The target is a bacterial protein of the Lacal_2735 family, and the sequence used here may represent one domain of it. Its binding site is a helical surface on which aromatic and aliphatic side chains lie among charged and polar ones.

Target sequence: MFGWLRRNPKKKLELQYAQKLEAARDAQRNGDIQSFATLTSEAEEILKELDRLAEAAQDDCGQA

The starting design is a minibinder of 93 residues: SNKRVRIYMDENENIIVEAEVDEEDREEYEFFKRQGENISYLMSAFGIDEETKRRMREILERYGVIPLEEMQEALIELMRELTKAIMKLLAQQ

Structure prediction before any mutation:
Amino acid sequence: MFGWLRRNPKKKLELQYAQKLEAARDAQRNGDIQSFATLTSEAEEILKELDRLAEAAQDDCGQA
Amino acid sequence: SNKRVRIYMDENENIIVEAEVDEEDREEYEFFKRQGENISYLMSAFGIDEETKRRMREILERYGVIPLEEMQEALIELMRELTKAIMKLLAQQ
């Protein structure tokens, strides 16, 4: 139940990550190396944010 | 539950997502399937190293057949390995 509520912010980031990786695929397909590198770096930043959310969710479980 | 999804790497190292899903889940299933296709494309395009592919295969073997709602987590784990590998290649250039 509480896990479901916390998944909404996580799910939004997961969607953003999937969209970013798809945009990176499109940039690579078009030979746009600069866009590909930028989009991939942005995807990595989203992964770091997901890690932070996972740590926060773990703390909330310990609180309950 | 009849909302289970299989995810695996085939002989050509493509990420395959397969399920029998109801109409209400079709959009989410198509989204997961497209993510697998995106991962497969990037793996091929960059010639991802054998160690990374081995780790991705191990992830897939651990998940295997899972509930639809767990599919996004499995895909994120694969994408994490892929993204790290691509970032290493970009840093070498």

Two binder helices meet the site. Helix 1 runs along the target's L15, A18, E22, R25 and Q28, while helix 3 reaches K10, E14, Y17 and L21 and the surface from A37 to D51. Both touch the target's F36. All structures and effects on binding described here are computational predictions, not measurements. Each variant makes one substitution in the running best, which at first is the starting design.

The first variant, T83->S, alters a helix 3 threonine that hydrogen bonds to the target's Y17 and rests against E44 and L47. The substitution is expected to hurt. The binder can no longer be placed reliably on the target. Since serine keeps the hydroxyl, the likely loss is threonine's methyl group, which may both fill space and orient the hydrogen bond.

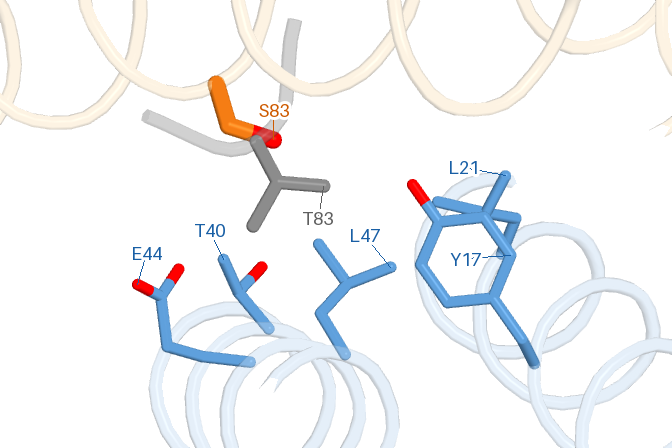
T83->S beside target residues Y17, L21, T40, E44 and L47, with the old side chain in gray, the new one in orange and the target's residues in blue. Only one of the repeated predictions is pictured each time, with dashes for its possible hydrogen bonds; the text counts only contacts that most of the models share.

On helix 1, Y41->F removes the hydroxyl from a tyrosine that lies against the target's R25 and hydrogen bonds to Q28. Predicted affinity stays about level, and tyrosine is retained. Phenylalanine contacts R25, Q28 and R29 without the hydrogen bond, which suggests that the ring supplies most of what this position offers.

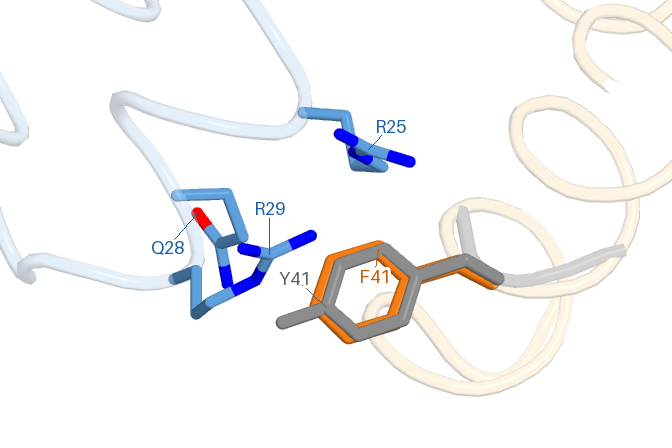
Y41->F with target residues R25, Q28 and R29.

The binder's Q35, also on helix 1, touches the target's A18. With Q35->M, the calculation shows no clear preference, so glutamine stays. Methionine reaches both A18 and E22, and elsewhere the binder's E28, N38 and Q72 gain interactions with the target's F2, E22 and K11 backbone, respectively. Added contacts do not necessarily raise predicted affinity.

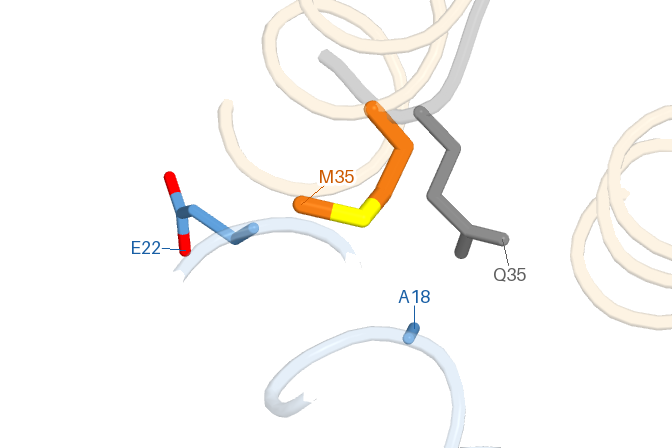
Q35->M with target residues A18 and E22.

M87->R puts a positive charge on helix 3, where methionine covers the target's T40, S41 and E44. The variant comes out roughly even in the prediction and is not carried forward. Arginine gives up that packing for a salt bridge with E44, and the gain may approximately offset the loss.

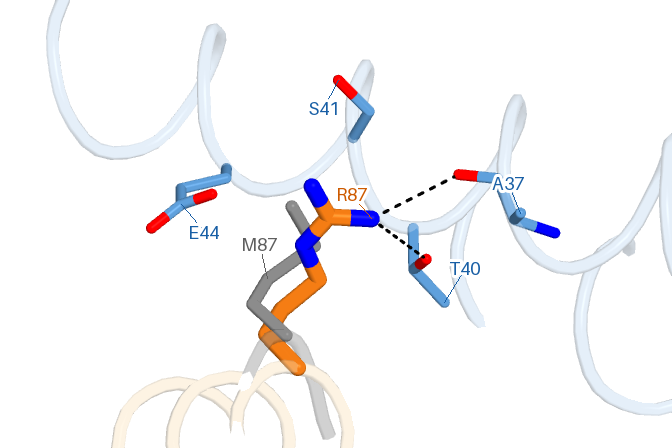
M87->R with target residues A37, T40, S41 and E44.

E73->Y replaces a helix 3 glutamate that forms a salt bridge with the target's K10. Predicted affinity decreases, and no dependable binding geometry emerges. A neutral aromatic ring cannot reproduce the charge pair, although its bulk could also be responsible.

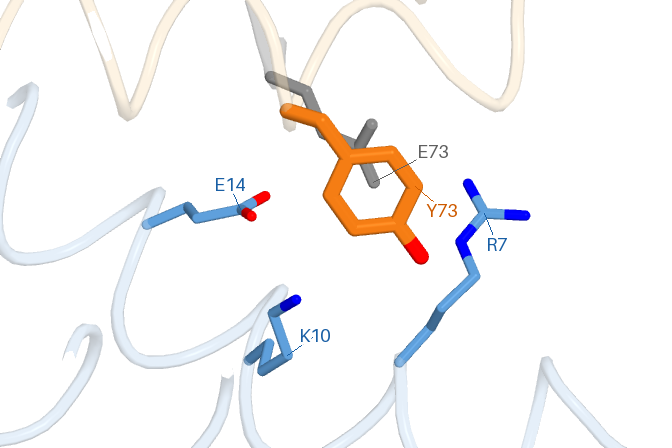
E73->Y with target residues R7, K10 and E14.

A45->Q lengthens a helix 1 side chain that only grazes the target's Q28. This substitution is favored by the calculation, and the variant becomes the running best. Glutamine also makes only marginal contact with Q28, and the salt bridge from the binder's E73 to the target's K10 disappears. The contacts do not explain the improvement.

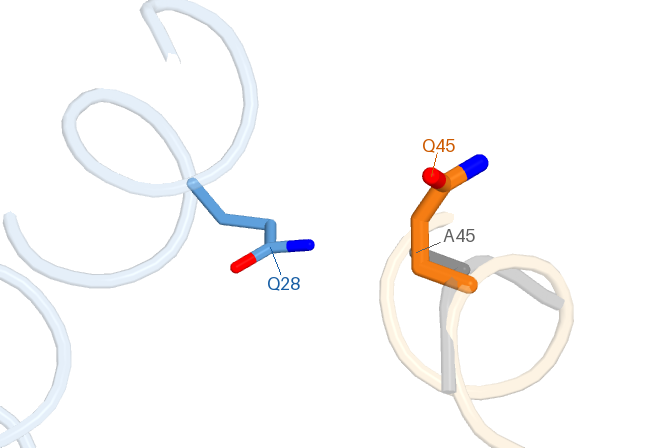
A45->Q with target residue Q28.

In helix 3, I76->V trims one carbon from an isoleucine that sits against the target's E14 and Y17. Predicted affinity increases greatly, and V76 joins Q45 in the running best. Valine keeps both neighbors, the binder's E73 regains its salt bridge with the target's K10, and the binder's E69 adds a backbone hydrogen bond with the target's K11. The smaller side chain may let this end of the helix settle more comfortably against the target.

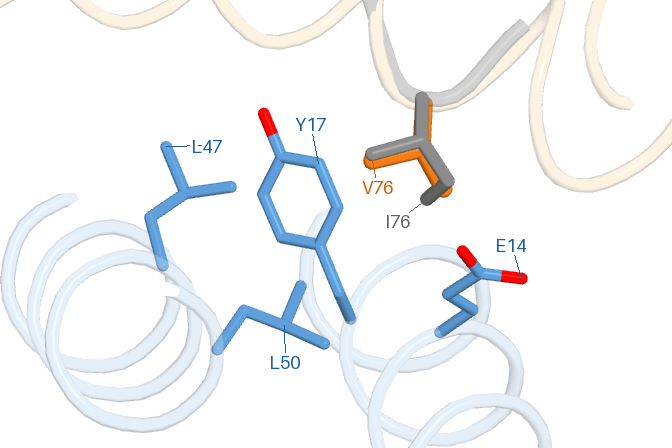
I76->V with target residues E14, Y17, L47 and L50.

M87->K places lysine where the binder's methionine spans the target's T40, S41 and E44. The variant comes out far behind in the prediction. Lysine touches E44 and forms a salt bridge with it but leaves T40 and S41. The binder's T83 also loses contact with the target's E44, and its R34 and N38 lose interactions with the target's E22. The charge pair apparently fails to repay the lost packing. Arginine may have been tolerated because of its broader head group, or because it was tried in an earlier design.

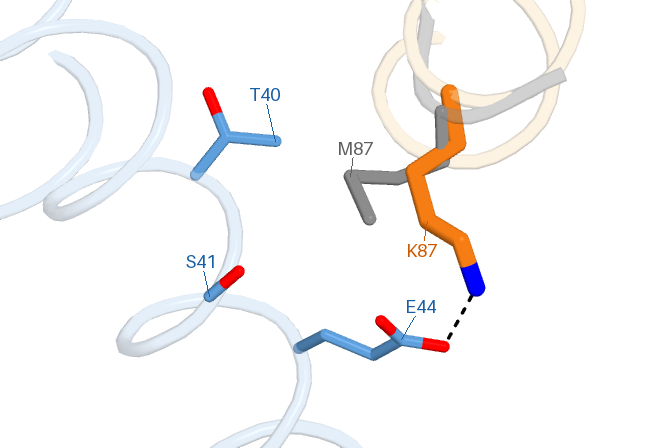
M87->K with target residues T40, S41 and E44.

Near the end of helix 3, L90->T shortens a leucine that leans on the target's F36 and A37. The calculation strongly disfavors it. Threonine holds no persistent contact with the target, and the binder's T83 and M87 lose their packing against the target's E44 and S41, respectively. Leucine's nonpolar reach probably helps seat this whole stretch of helix.

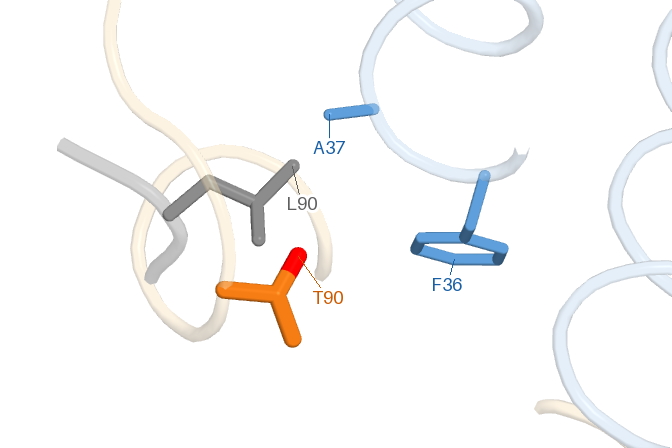
L90->T with target residues F36 and A37.

One turn earlier, the binder's I86 also contacts the target's F36. The substitution I86->S is expected to hurt severely. The resulting complex is too uncertain for its contacts to be read, but a small polar side chain is plausibly a poor partner for a phenyl ring.

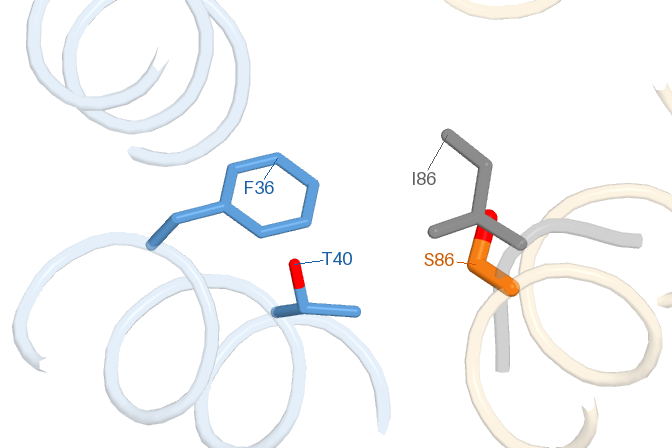
I86->S with target residues F36 and T40.

N38->I exchanges an amide for a hydrocarbon on helix 1, where asparagine in the running best lies against the target's E22 and R25 and hydrogen bonds to both. Predicted affinity falls sharply, and the binder's placement becomes uncertain. Isoleucine may crowd these charged side chains while offering them no hydrogen bond in return.

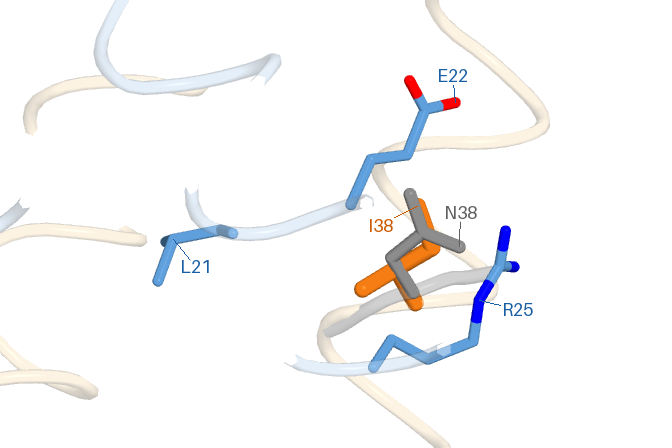
N38->I with target residues L21, E22 and R25.

I86->T keeps a branched side chain at the binder position where isoleucine meets the target's F36, but makes it shorter and more polar. In the prediction it trails the running best by a wide margin. Threonine still touches F36. Elsewhere, the binder's F31 gains contact with the target's F2, and its N38 loses the hydrogen bond to the target's E22. Merely reaching F36 seems insufficient without enough nonpolar surface to cover it.

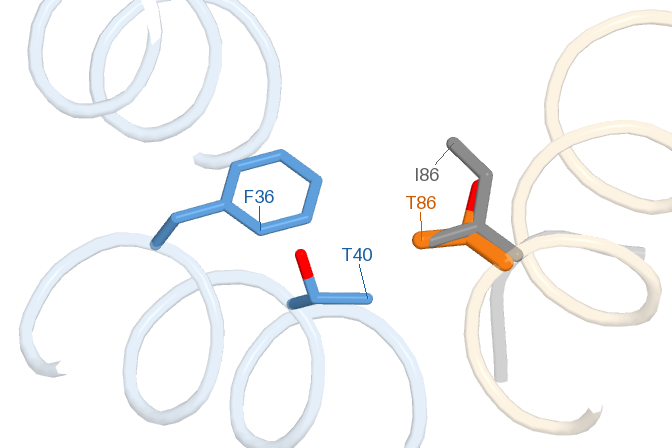
I86->T with target residues F36 and T40.

On helix 1, F46->N replaces a ring that contacts the target's Q28 and F36 with a small amide. The variant comes out ahead in the prediction, so N46 is carried forward with Q45 and V76. Asparagine leaves F36 and hydrogen bonds to Q28. The binder's Y41, L42 and Q45 lose their contacts with that glutamine, while its I86 and L90 both gain contact with the target's T40. A polar partner may suit Q28, and removing the ring may let helix 3 fit more closely.

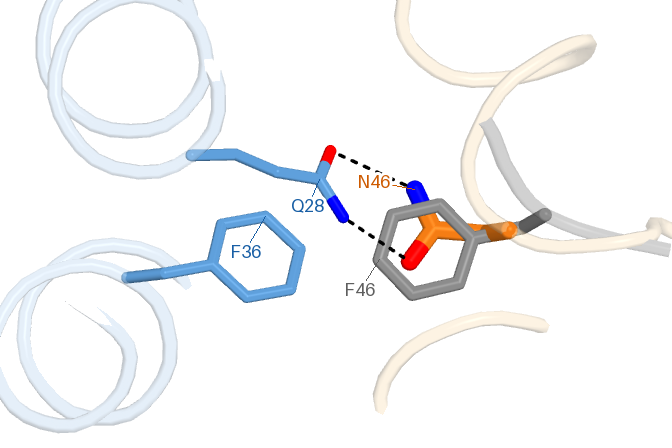
F46->N with target residues Q28 and F36.

Q35->K adds a positive charge where the binder's glutamine rests on the target's A18. The substitution is disfavored by the calculation. Lysine keeps that contact and forms a salt bridge with the target's E22, which loses its hydrogen bond from the binder's N38. Because the binder's R34 already pairs with E22, a second cation may disturb the arrangement in a way that neutral methionine does not.

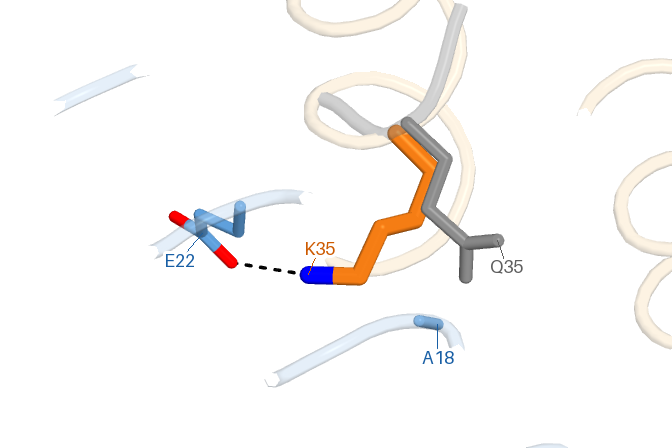
Q35->K with target residues A18 and E22.

E24->Y changes a helix 1 glutamate that has no lasting contact with the target. Predicted affinity is essentially unchanged, and the running best stands. Tyrosine does not engage the target either, as is reasonable for a position outside the interface.

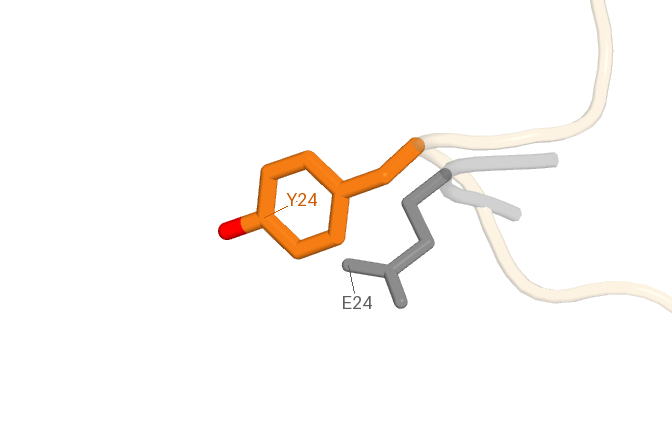
E24->Y, with no target residue close enough to be drawn.

The binder's R80, on helix 3, lies against the target's L47, forms a salt bridge with D51 and shares a backbone hydrogen bond with Y17. With R80->I, predicted affinity decreases steeply. Isoleucine preserves the L47 contact and the backbone bond but cannot pair with D51. The binder's L42 and L90 also lose contact with the target's L21 and T40, respectively. Arginine's long, charged side chain probably anchors the helix in a way that nonpolar contact alone cannot.

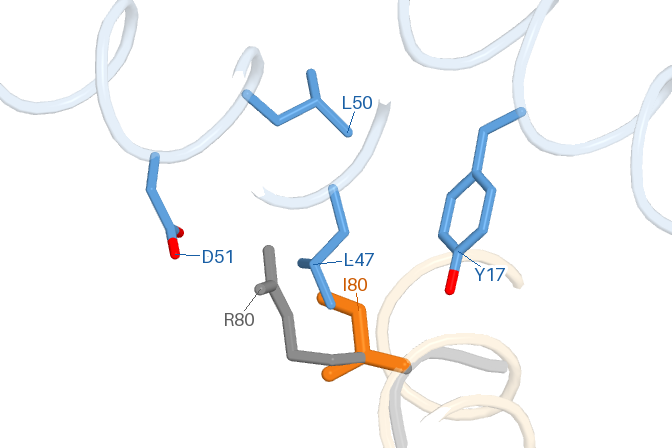
R80->I with target residues Y17, L47, L50 and D51.

N38->T alters the helix 1 asparagine, which now touches the target's E22 and R25 and hydrogen bonds to E22. The substitution is expected neither to help nor to hurt, and asparagine remains. Threonine contacts the target's L21 and R25 and hydrogen bonds to R25. Its contrast with the similarly branched isoleucine suggests that this position needs a compact polar group, with some freedom in its partner.

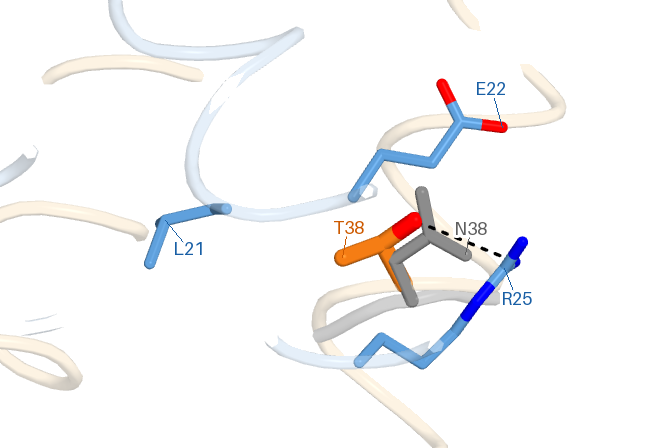
N38->T with target residues L21, E22 and R25.

I86->A leaves only a methyl group where the binder's isoleucine now contacts both F36 and T40 of the target. The calculation heavily disfavors the variant. Alanine touches F36 but not T40, and the binder shifts. Its Q45, V76 and L90 pick up the target's Q28, L47 and I33, while its N38 and Y41 lose the target's E22 and R29. As with serine and threonine, the likely deficit is nonpolar bulk.

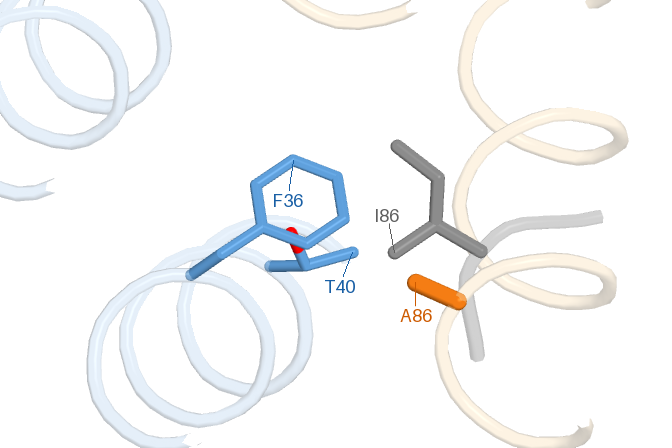
I86->A with target residues F36 and T40.

The best design overall combines A45->Q, F46->N and I76->V. It comes out far ahead of the starting design in the prediction, and its interface is modelled with confidence.

Final sequence: SNKRVRIYMDENENIIVEAEVDEEDREEYEFFKRQGENISYLMSQNGIDEETKRRMREILERYGVIPLEEMQEALVELMRELTKAIMKLLAQQ

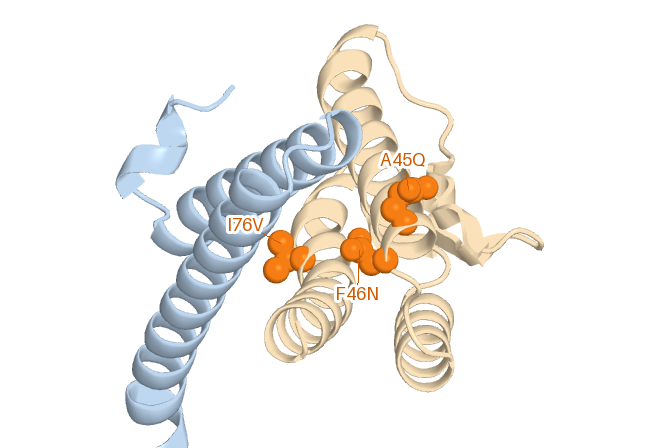
The final complex, with the target in pale blue, the binder in pale orange and the side chains that differ from the start as orange spheres.

Against this target, the predictions favor a binder that covers the patch around F36, A37 and T40 with substantial nonpolar side chains. The binder's I86 and L90 do this, and every smaller or more polar replacement tried there is strongly disfavored. Beside them, M87 spans the target's T40, S41 and E44, where trading packing for a charge pair is at best neutral. More bulk is not favored everywhere, however. The calculation prefers valine to isoleucine at binder position 76, against the target's E14 and Y17, and asparagine to phenylalanine at position 46, beside the target's Q28. It also prefers glutamine to alanine at position 45, for no evident structural reason.

The predictions also favor keeping particular polar partners: the binder's R80 for the target's D51, its E73 for K10, its T83 for Y17, and a compact hydrogen-bonding residue, asparagine or threonine, at position 38 near the target's E22 and R25. There is more latitude at binder positions 24 and 41, and position 35 accepts either glutamine or methionine. The changes to avoid, by these predictions, are shrinking I86, L90 or T83, putting hydrophobic or aromatic residues in place of the polar partners, and adding lysine at 35 or 87, where a new salt bridge comes at the expense of existing contacts.